Notebook: an antibody Fv against a PB1 domain-containing protein

Target: PB1 domain-containing protein from Physalacriaceae (the sequence may be one domain of it): MSTDTDTTATSTSTTDAPKPKYIIAFKGVKRVFLQWPDVADYDALFITLNQHFPEIKPEYKDSYAIQTNDLDICGGIYVDIPRELWGNMGAQISRIRIMDKRESFFVVVLLGLKFYQILMNIEY
Starting design, heavy and light variable chains, each numbered sequentially from its first residue: VH: EVHLLESGGNLVQPGGSLRLSCAASGFTFSLYIMSWVRQAPGKGLEWVSGVARNGDSKDYADAVKGRFTITRDNSKNTLYLQMNSLRAEDTAIYYCAKELGPSDDLYWDSWGQGTLVTVSS VL: DIQMTQSPSSLSASVGDRVTITCQASQDINKFLAWYQQKPGKAPELRIYDADKLQTGVPSRFSGSGSGTDFTFTISSLQPEDIATYYCQQALLLPLTFGPGTKVDIK

Computed backbone of the complex, before any changes:
Amino acid sequence: MSTDTDTTATSTSTTDAPKPKYIIAFKGVKRVFLQWPDVADYDALFITLNQHFPEIKPEYKDSYAIQTNDLDICGGIYVDIPRELWGNMGAQISRIRIMDKRESFFVVVLLGLKFYQILMNIEY
Amino acid sequence: EVHLLESGGNLVQPGGSLRLSCAASGFTFSLYIMSWVRQAPGKGLEWVSGVARNGDSKDYADAVKGRFTITRDNSKNTLYLQMNSLRAEDTAIYYCAKELGPSDDLYWDSWGQGTLVTVSS
Amino acid sequence: DIQMTQSPSSLSASVGDRVTITCQASQDINKFLAWYQQKPGKAPELRIYDADKLQTGVPSRFSGSGSGTDFTFTISSLQPEDIATYYCQQALLLPLTFGPGTKVDIK
């Protein structure tokens, strides 16, 4: 009798118990772990974010962008995650940056003004 | 080119106060997280404090919490560290550092030359 | 707080040698790790960020690797100007923490 049954312990999980998945959310210097099941819904994400970042009010969630650089296609650059894609993309990533869209607009305007100033000085 | 210049380091007695300044140029100061990192003579690096670009997000190492206050003035391109209730273990060179960013990434790609704070009885 | 350790505390090597420094974190920090070079009497300089990304202008003889808790910094061919102390720094959680440093000298 063979006493060794080589279990084909699959590289794919066959257990019923899911492993917890965490996403690190950050804004400015603050970092917090979010547990994926709790934040898989976009509205639930903002309720949880408000608990850790009190300035992020769930009723004003449209004032914020959720960004990641954690996919190969990002090339290390933070890009927006559209609300419609959160459920799918959030399952695949481990880090998000929370950006106030008014600050993002301000940053783009300041960079644009700086670039314009350089061009005007060069050409004049 | 990025330039950070710290000032305000001095000799002070325990319990005293100092205010450090860091003058920044060569980059758009208001877009970057800034921090203070210190190094005691002959010792390693110790992060002290950091402040986000608009000044509303900041934090401190436990050893200085409640005694030190980081602030920034984006209109003057200047970072500050108010240091109260100074202790002998606060003796160090204090460096101003600029985030690699601007992506909230807490890596420090530009550093000043440092300013020496000595706290002795 | 996330504790960072480094090995060795110091080393001496000849010009042209491969030098390897390790850094360990007390918990999983993913790839949120940087390596800094500090030459005597100077401020630190960033060499590697996100564990394996080379900072702009840094010579290609420098490299980093690892994820989780175990990280490695390598100088493929040691040069005289590489005499320095090297620090790792985790960037996952506040407070940010540095390793104790590894001093690299030339024999």
All structures and binding outcomes below were computed, not measured, and would need experiments to confirm them.

1. Two heavy-chain substitutions were made together in CDR-H2: lysine 58 to tryptophan and aspartate 59 to histidine. Both old residues had only grazed the target's Val29 and Lys30. The double variant was predicted to lose affinity, and the starting design remained the current lead. Neither new side chain was placed with confidence. Two charged side chains had given way to aromatic rings, which may suit this edge poorly, but the pair cannot be separated.

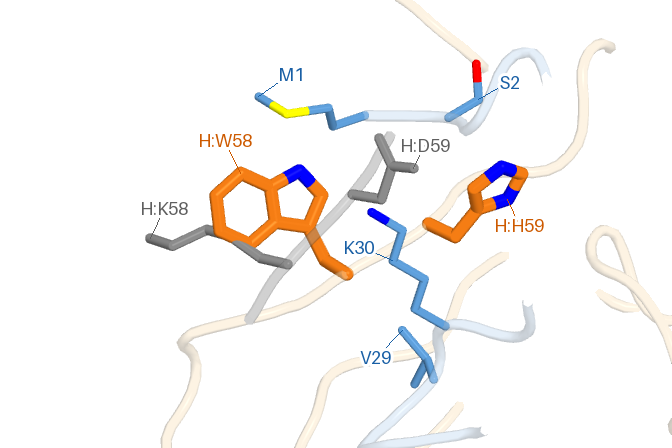
Close-up of heavy lysine 58 to tryptophan and aspartate 59 to histidine near the target's Met1, Ser2, Val29 and Lys30, with old side chains gray, new ones orange and target residues blue. Each close-up shows one of several predicted models, with close polar atoms joined by dashes; only those that persist from model to model count as bonds in the text.

2. Heavy glycine 50 to aspartate (CDR-H2) was combined with light aspartate 50 to asparagine (CDR-L2). The glycine had lain lightly against the target's Val29; the light-chain aspartate had formed a salt bridge with the target's Arg95. This variant bound the target worse, probably, and was not carried forward. No reliable placement emerged for either new residue. Asparagine has no charge to pair with Arg95, a likely cost, though the heavy-chain change may have contributed.

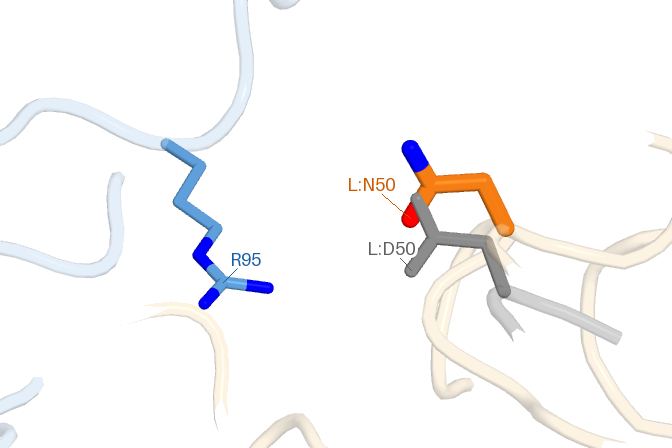
Close-up of light aspartate 50 to asparagine beside the target's Arg95.

3. Light leucine 92, in CDR-L3, was changed to isoleucine. The leucine had packed against the target's Ile24. The variant was predicted to associate more readily than the current lead, and it took over as lead. Isoleucine 92 kept Ile24 and also reached the target's Phe33, while heavy Leu31 lost its packing on Val107. The likely reason is that a hydrophobic side chain of the same size, differently branched, met two hydrophobic neighbors instead of one.

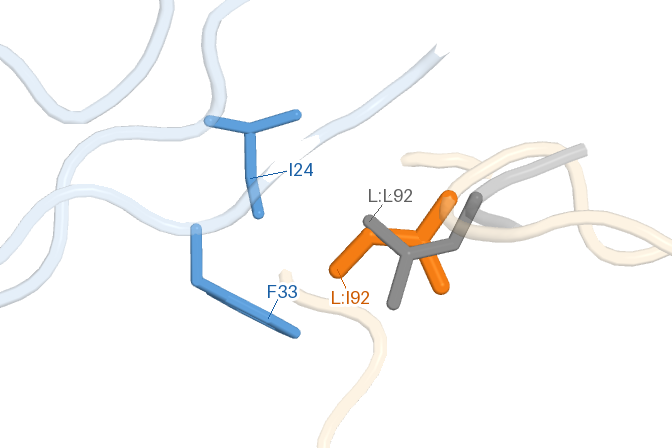
Close-up of light leucine 92 to isoleucine with the target's Ile24 and Phe33.

4. Heavy proline 102, in CDR-H3, was changed to aspartate. The proline's backbone had hydrogen-bonded to the target's Arg97. Computed proline 102 to aspartate against the current lead: negative for binding, so the lead stood. The aspartate's position was uncertain. Because the old contact came from the backbone, which aspartate also has, the contacts do not explain the loss.

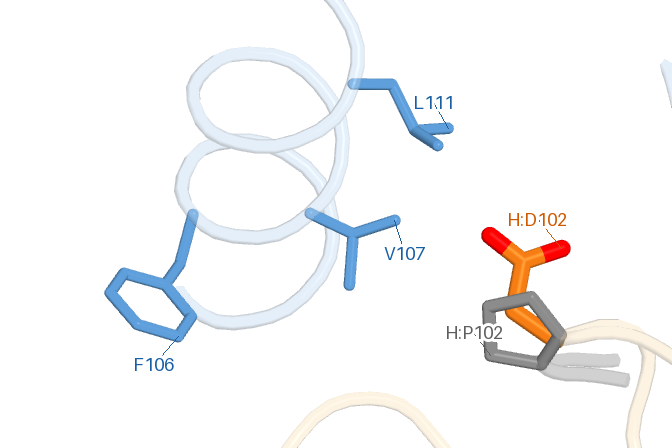
Close-up of heavy proline 102 to aspartate near the target's Phe106, Val107 and Leu111.

5. Heavy glycine 50 to lysine came next, at the CDR-H2 position that sat lightly by the target's Val29. Standing of this substitution against the current lead: predicted to underperform it by a large margin, and it was dropped. The model offered no dependable pose for the lysine. A long, charged side chain probably fits badly beside a hydrophobic valine.

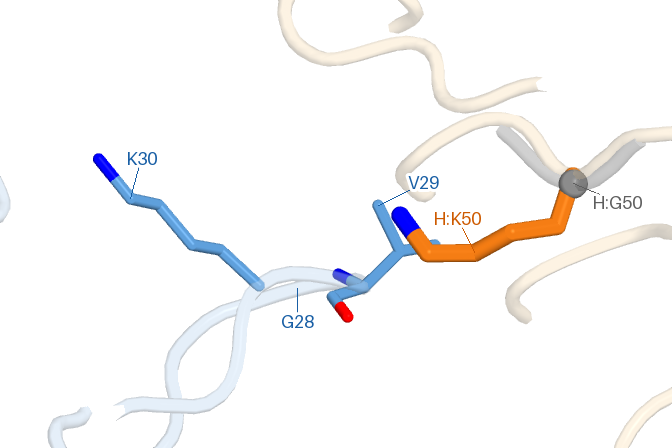
Close-up of heavy glycine 50 to lysine, laid onto the earlier design's pose, with the target's Gly28, Val29 and Lys30.

6. Heavy aspartate 104, in CDR-H3, was changed to glutamine. The aspartate had packed on the target's Phe26, Gly28 and Arg97; its side chain had hydrogen-bonded to the backbone of Gly28, and its own backbone to Arg31. The substitution likely made a much looser binder than the current lead, which was retained. Glutamine's contacts could not be assigned. In this pose, loss of a negative charge close to two arginines is a plausible cause.

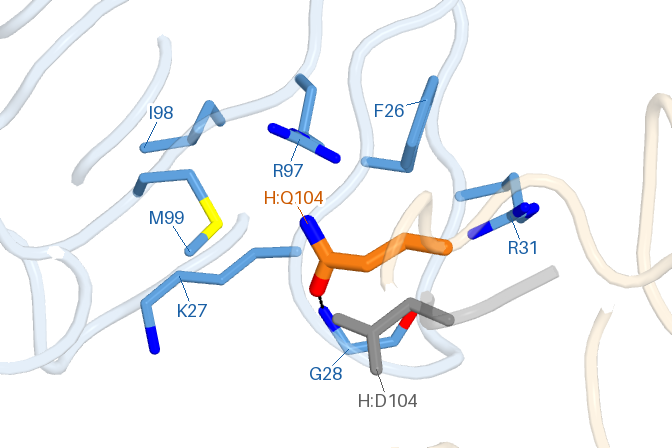
Close-up of heavy aspartate 104 to glutamine among the target's Phe26, Lys27, Gly28, Arg31, Arg97, Ile98 and Met99.

7. Heavy isoleucine 33, in CDR-H1, was changed to tryptophan. The isoleucine had packed on the target's Gly28 and Val29. The variant was predicted to lose a great deal of affinity, and the lead did not change. Tryptophan's placement was not trustworthy. It is much larger than isoleucine, so crowding against Gly28 and Val29 is the likely problem.

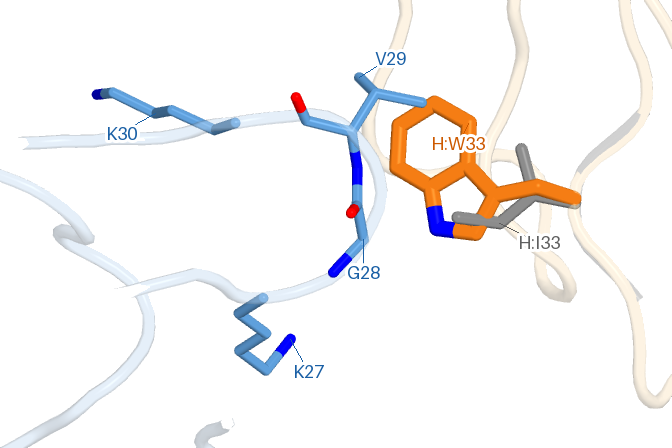
Close-up of heavy isoleucine 33 to tryptophan, laid onto the earlier design's pose, with the target's Lys27, Gly28, Val29 and Lys30.

8. Heavy leucine 106, in CDR-H3, was changed to valine. The leucine had packed on the target's Val29 and Arg31. The variant bound the target far worse, probably, and was set aside. Where valine settled was unclear. Valine is also hydrophobic but smaller, so it may have filled the space against these two residues less well.

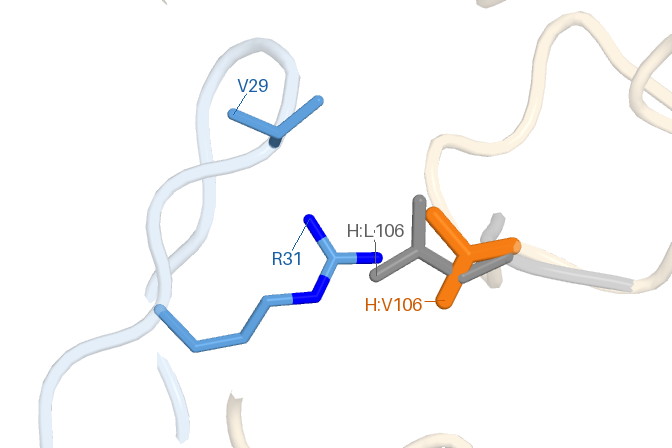
Close-up of heavy leucine 106 to valine, laid onto the earlier design's pose, with the target's Val29 and Arg31.

9. Heavy aspartate 104 was changed to asparagine. The aspartate still held the contacts described in paragraph 6, with the target's Phe26, Gly28, Arg31 and Arg97. The variant was predicted to associate far less readily than the current lead, which stayed in place. Again the new residue had no settled pose. Asparagine nearly matches aspartate in size but is neutral, so the missing charge was again the likelier cause in this pose.

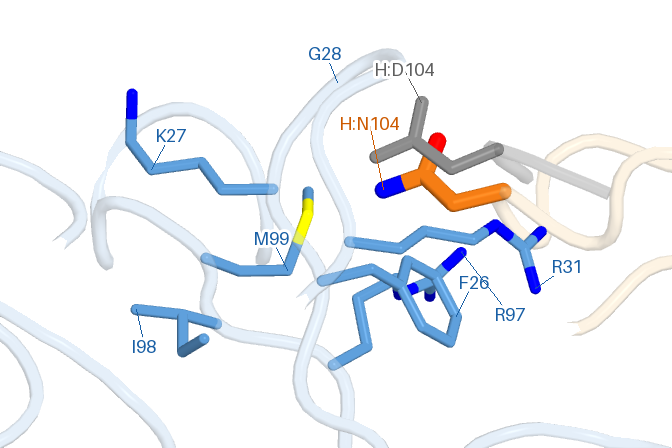
Close-up of heavy aspartate 104 to asparagine among the target's Phe26, Lys27, Gly28, Arg31, Arg97, Ile98 and Met99.

10. Heavy aspartate 59, in CDR-H2, was changed to leucine. The aspartate had only skimmed the target's Val29. Computed aspartate 59 to leucine against the current lead: strongly negative for binding, and the lead was kept. Leucine's pose was not resolved. So slight a contact does not explain so large a loss.

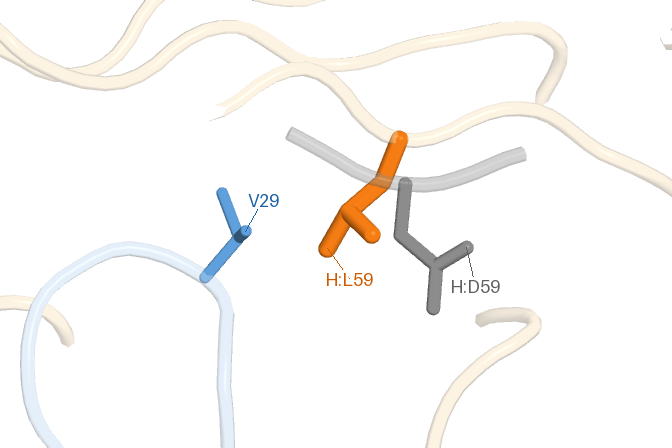
Close-up of heavy aspartate 59 to leucine near the target's Val29.

11. Heavy glycine 50 to aspartate was paired with light asparagine 30 to glutamate, in CDR-L1. The glycine had lain near the target's Val29, and the asparagine had hydrogen-bonded to the target's Ser94. Standing of this set against the current lead: predicted to underperform it by far, so it was not adopted. Neither new residue was confidently placed. A charge beside Val29 may again have been unfavorable, but the glutamate's share is unknown.

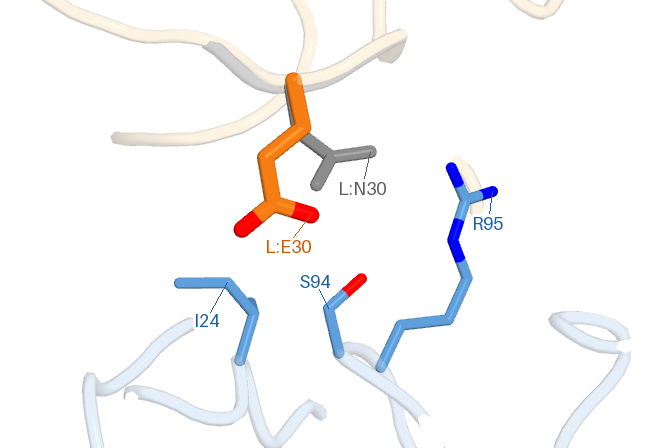
Close-up of light asparagine 30 to glutamate, laid onto the earlier design's pose, with the target's Ile24, Ser94 and Arg95.

12. Heavy serine 57, in CDR-H2, was changed to aspartate. The serine's side chain had hydrogen-bonded to the backbone of the target's Val29. The substitution likely made a tighter binder than the current lead and became the new lead. Aspartate 57 kept that bond and packed on Gly28, as did heavy Ala52; heavy Asn54 lost a hydrogen bond to Glu103. A negative charge probably suits a stretch that includes the target's Lys27 and Lys30.

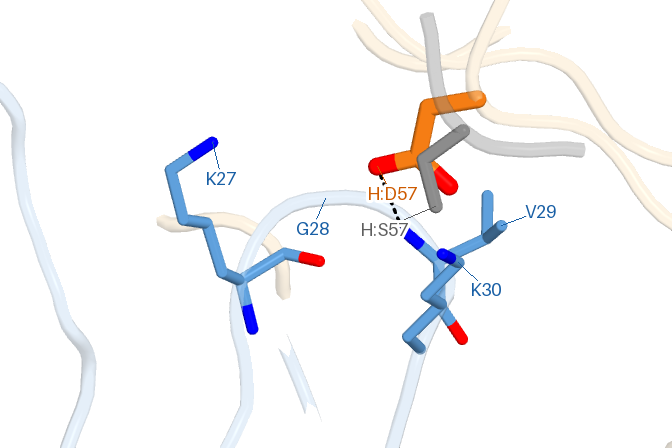
Close-up of heavy serine 57 to aspartate with the target's Lys27, Gly28, Val29 and Lys30.

13. Two heavy-chain substitutions were combined: glycine 50 to isoleucine and aspartate 104 to serine. The glycine had barely met the target's Val29; the aspartate had contacted Phe26, Gly28, Arg31 and Arg97. The variant was predicted to gain affinity, and it replaced the lead. The pose shifted. Isoleucine 50 packed on Val29, and serine 104 retained only its backbone hydrogen bond to Arg31. Heavy Asp105 gained hydrogen bonds to Asn69 and Tyr78, and Asp57 packed on Val29, while heavy Ile33 and Ala52 lost Gly28 and Ser103 lost Tyr78. The new hydrophobic contact and Asp105's bonds may have offset what aspartate 104 gave up, but the two changes were not isolated.

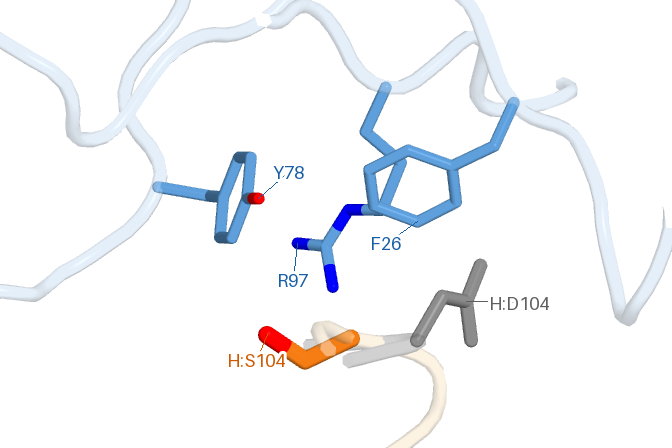
Close-up of heavy aspartate 104 to serine, the old binder laid onto the new pose, with the target's Phe26, Tyr78 and Arg97.

14. Heavy serine 104 to threonine was combined with light leucine 93 to tryptophan, in CDR-L3. The serine's backbone had hydrogen-bonded to the target's Arg31, and the leucine had packed on Arg31 and Phe33. This variant bound the target far worse, probably, and the lead held. Both new side chains lacked a reliable pose. Each is larger than the one it replaced, so crowding is possible, from either or both.

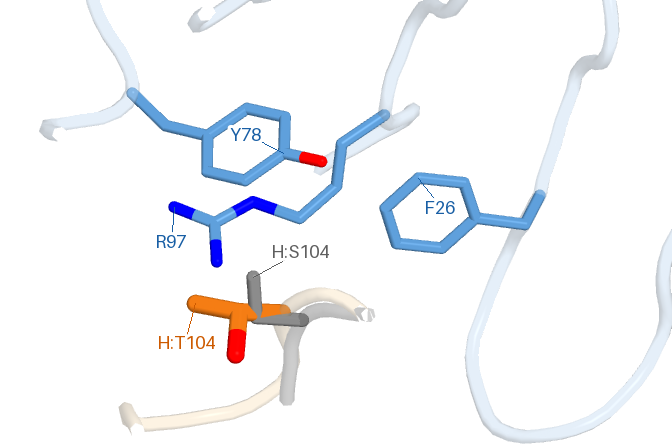
Close-up of heavy serine 104 to threonine near the target's Phe26, Tyr78 and Arg97.

15. Heavy arginine 53 to tryptophan, in CDR-H2, was joined with light phenylalanine 32 to glutamine, in CDR-L1. The arginine had hovered near the target's Glu103; the phenylalanine had packed on Ser94 and Arg95. The variant was predicted to associate more readily than the current lead, and it became the lead. Tryptophan 53 still made only slight contact with Glu103, and glutamine 32 packed on Arg95. Light Lys31 lost its salt bridge with Asp70 but also moved out of like-charge proximity to Arg95. That relief may have helped; the share of each substitution is unknown.

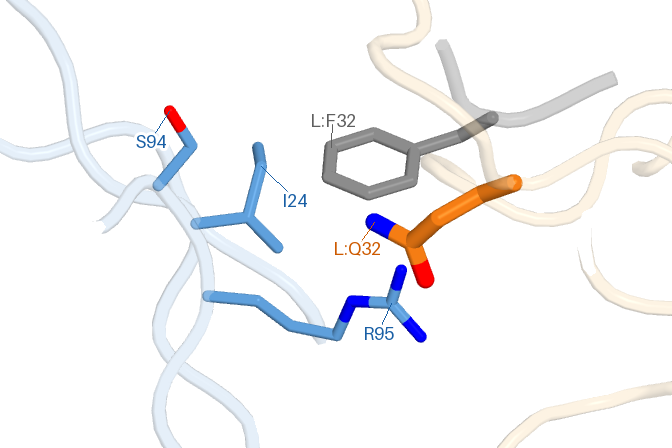
Close-up of light phenylalanine 32 to glutamine with the target's Ile24, Ser94 and Arg95.

16. Heavy tryptophan 53 to arginine was made together with heavy lysine 58 to phenylalanine. The tryptophan had lightly touched the target's Glu103, and the lysine Val29. Computed against the current lead, the pair was strongly negative for binding, and the lead was unchanged. Arginine 53 formed a salt bridge with Glu103, while phenylalanine 58 still only brushed Val29. The contacts do not explain the result: the added salt bridge did not compensate for whatever was lost.

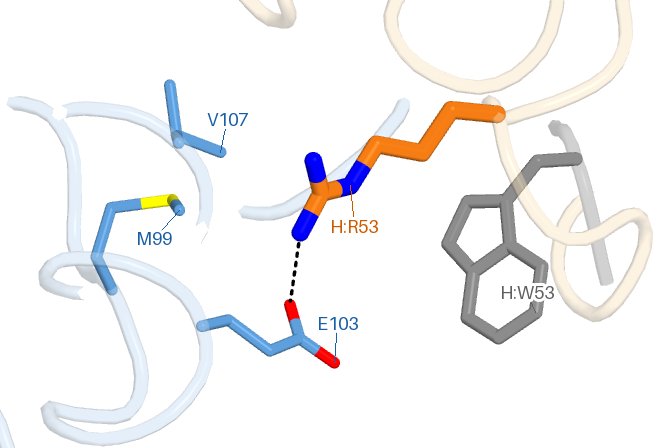
Close-up of heavy tryptophan 53 to arginine near the target's Met99, Glu103 and Val107.

The best design was therefore the variant of paragraph 15, predicted to bind far better than the start, with a moderately confident interface. It carried heavy isoleucine 50, tryptophan 53, aspartate 57 and serine 104, and light glutamine 32 and isoleucine 92.

Final design, heavy and light variable chains: VH: EVHLLESGGNLVQPGGSLRLSCAASGFTFSLYIMSWVRQAPGKGLEWVSIVAWNGDDKDYADAVKGRFTITRDNSKNTLYLQMNSLRAEDTAIYYCAKELGPSSDLYWDSWGQGTLVTVSS VL: DIQMTQSPSSLSASVGDRVTITCQASQDINKQLAWYQQKPGKAPELRIYDADKLQTGVPSRFSGSGSGTDFTFTISSLQPEDIATYYCQQAILLPLTFGPGTKVDIK

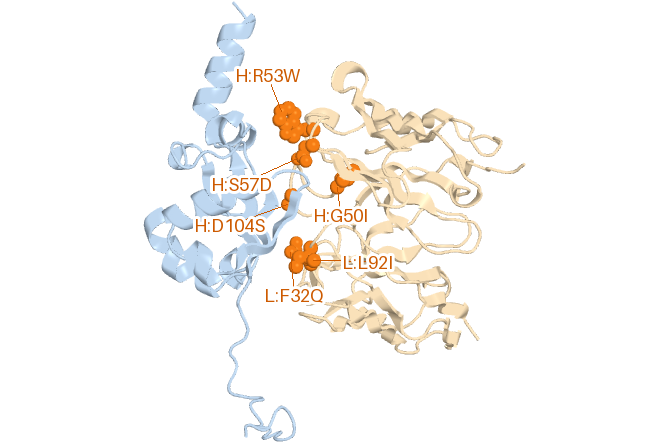
The whole final complex, with the target pale blue, the binder pale orange and the side chains that differ from the start shown as orange spheres.

What the predictions favored for this target was a hydrophobic contact ringed by well-placed negative charge. Around the target's Val29, heavy positions 33 and 50 and light position 94 carried aliphatic side chains. Tryptophan at heavy 33 was strongly disfavored, and charged residues at heavy 50 appeared only in losing variants, though aspartate there was never tested alone. Heavy 57 favored aspartate, which bonded to Val29's backbone. Light 92 favored isoleucine against Ile24, with leucine 93 beside it on Ile24, Arg31 and Phe33. Heavy 106 favored leucine over valine.

The target's Arg95 was met by acids, light Asp50 and heavy Asp105, and the latter also held Tyr78; neutralizing light Asp50 coincided with a loss, in a paired test. Heavy 104 depended on context: glutamine and asparagine failed in the early pose, whereas serine was accepted alongside isoleucine 50 in a shifted one. The predictions advised against aromatic replacements at heavy 58, seen only in losing pairs, and against replacing heavy Asp59, although the contacts at both positions were too slight to say why.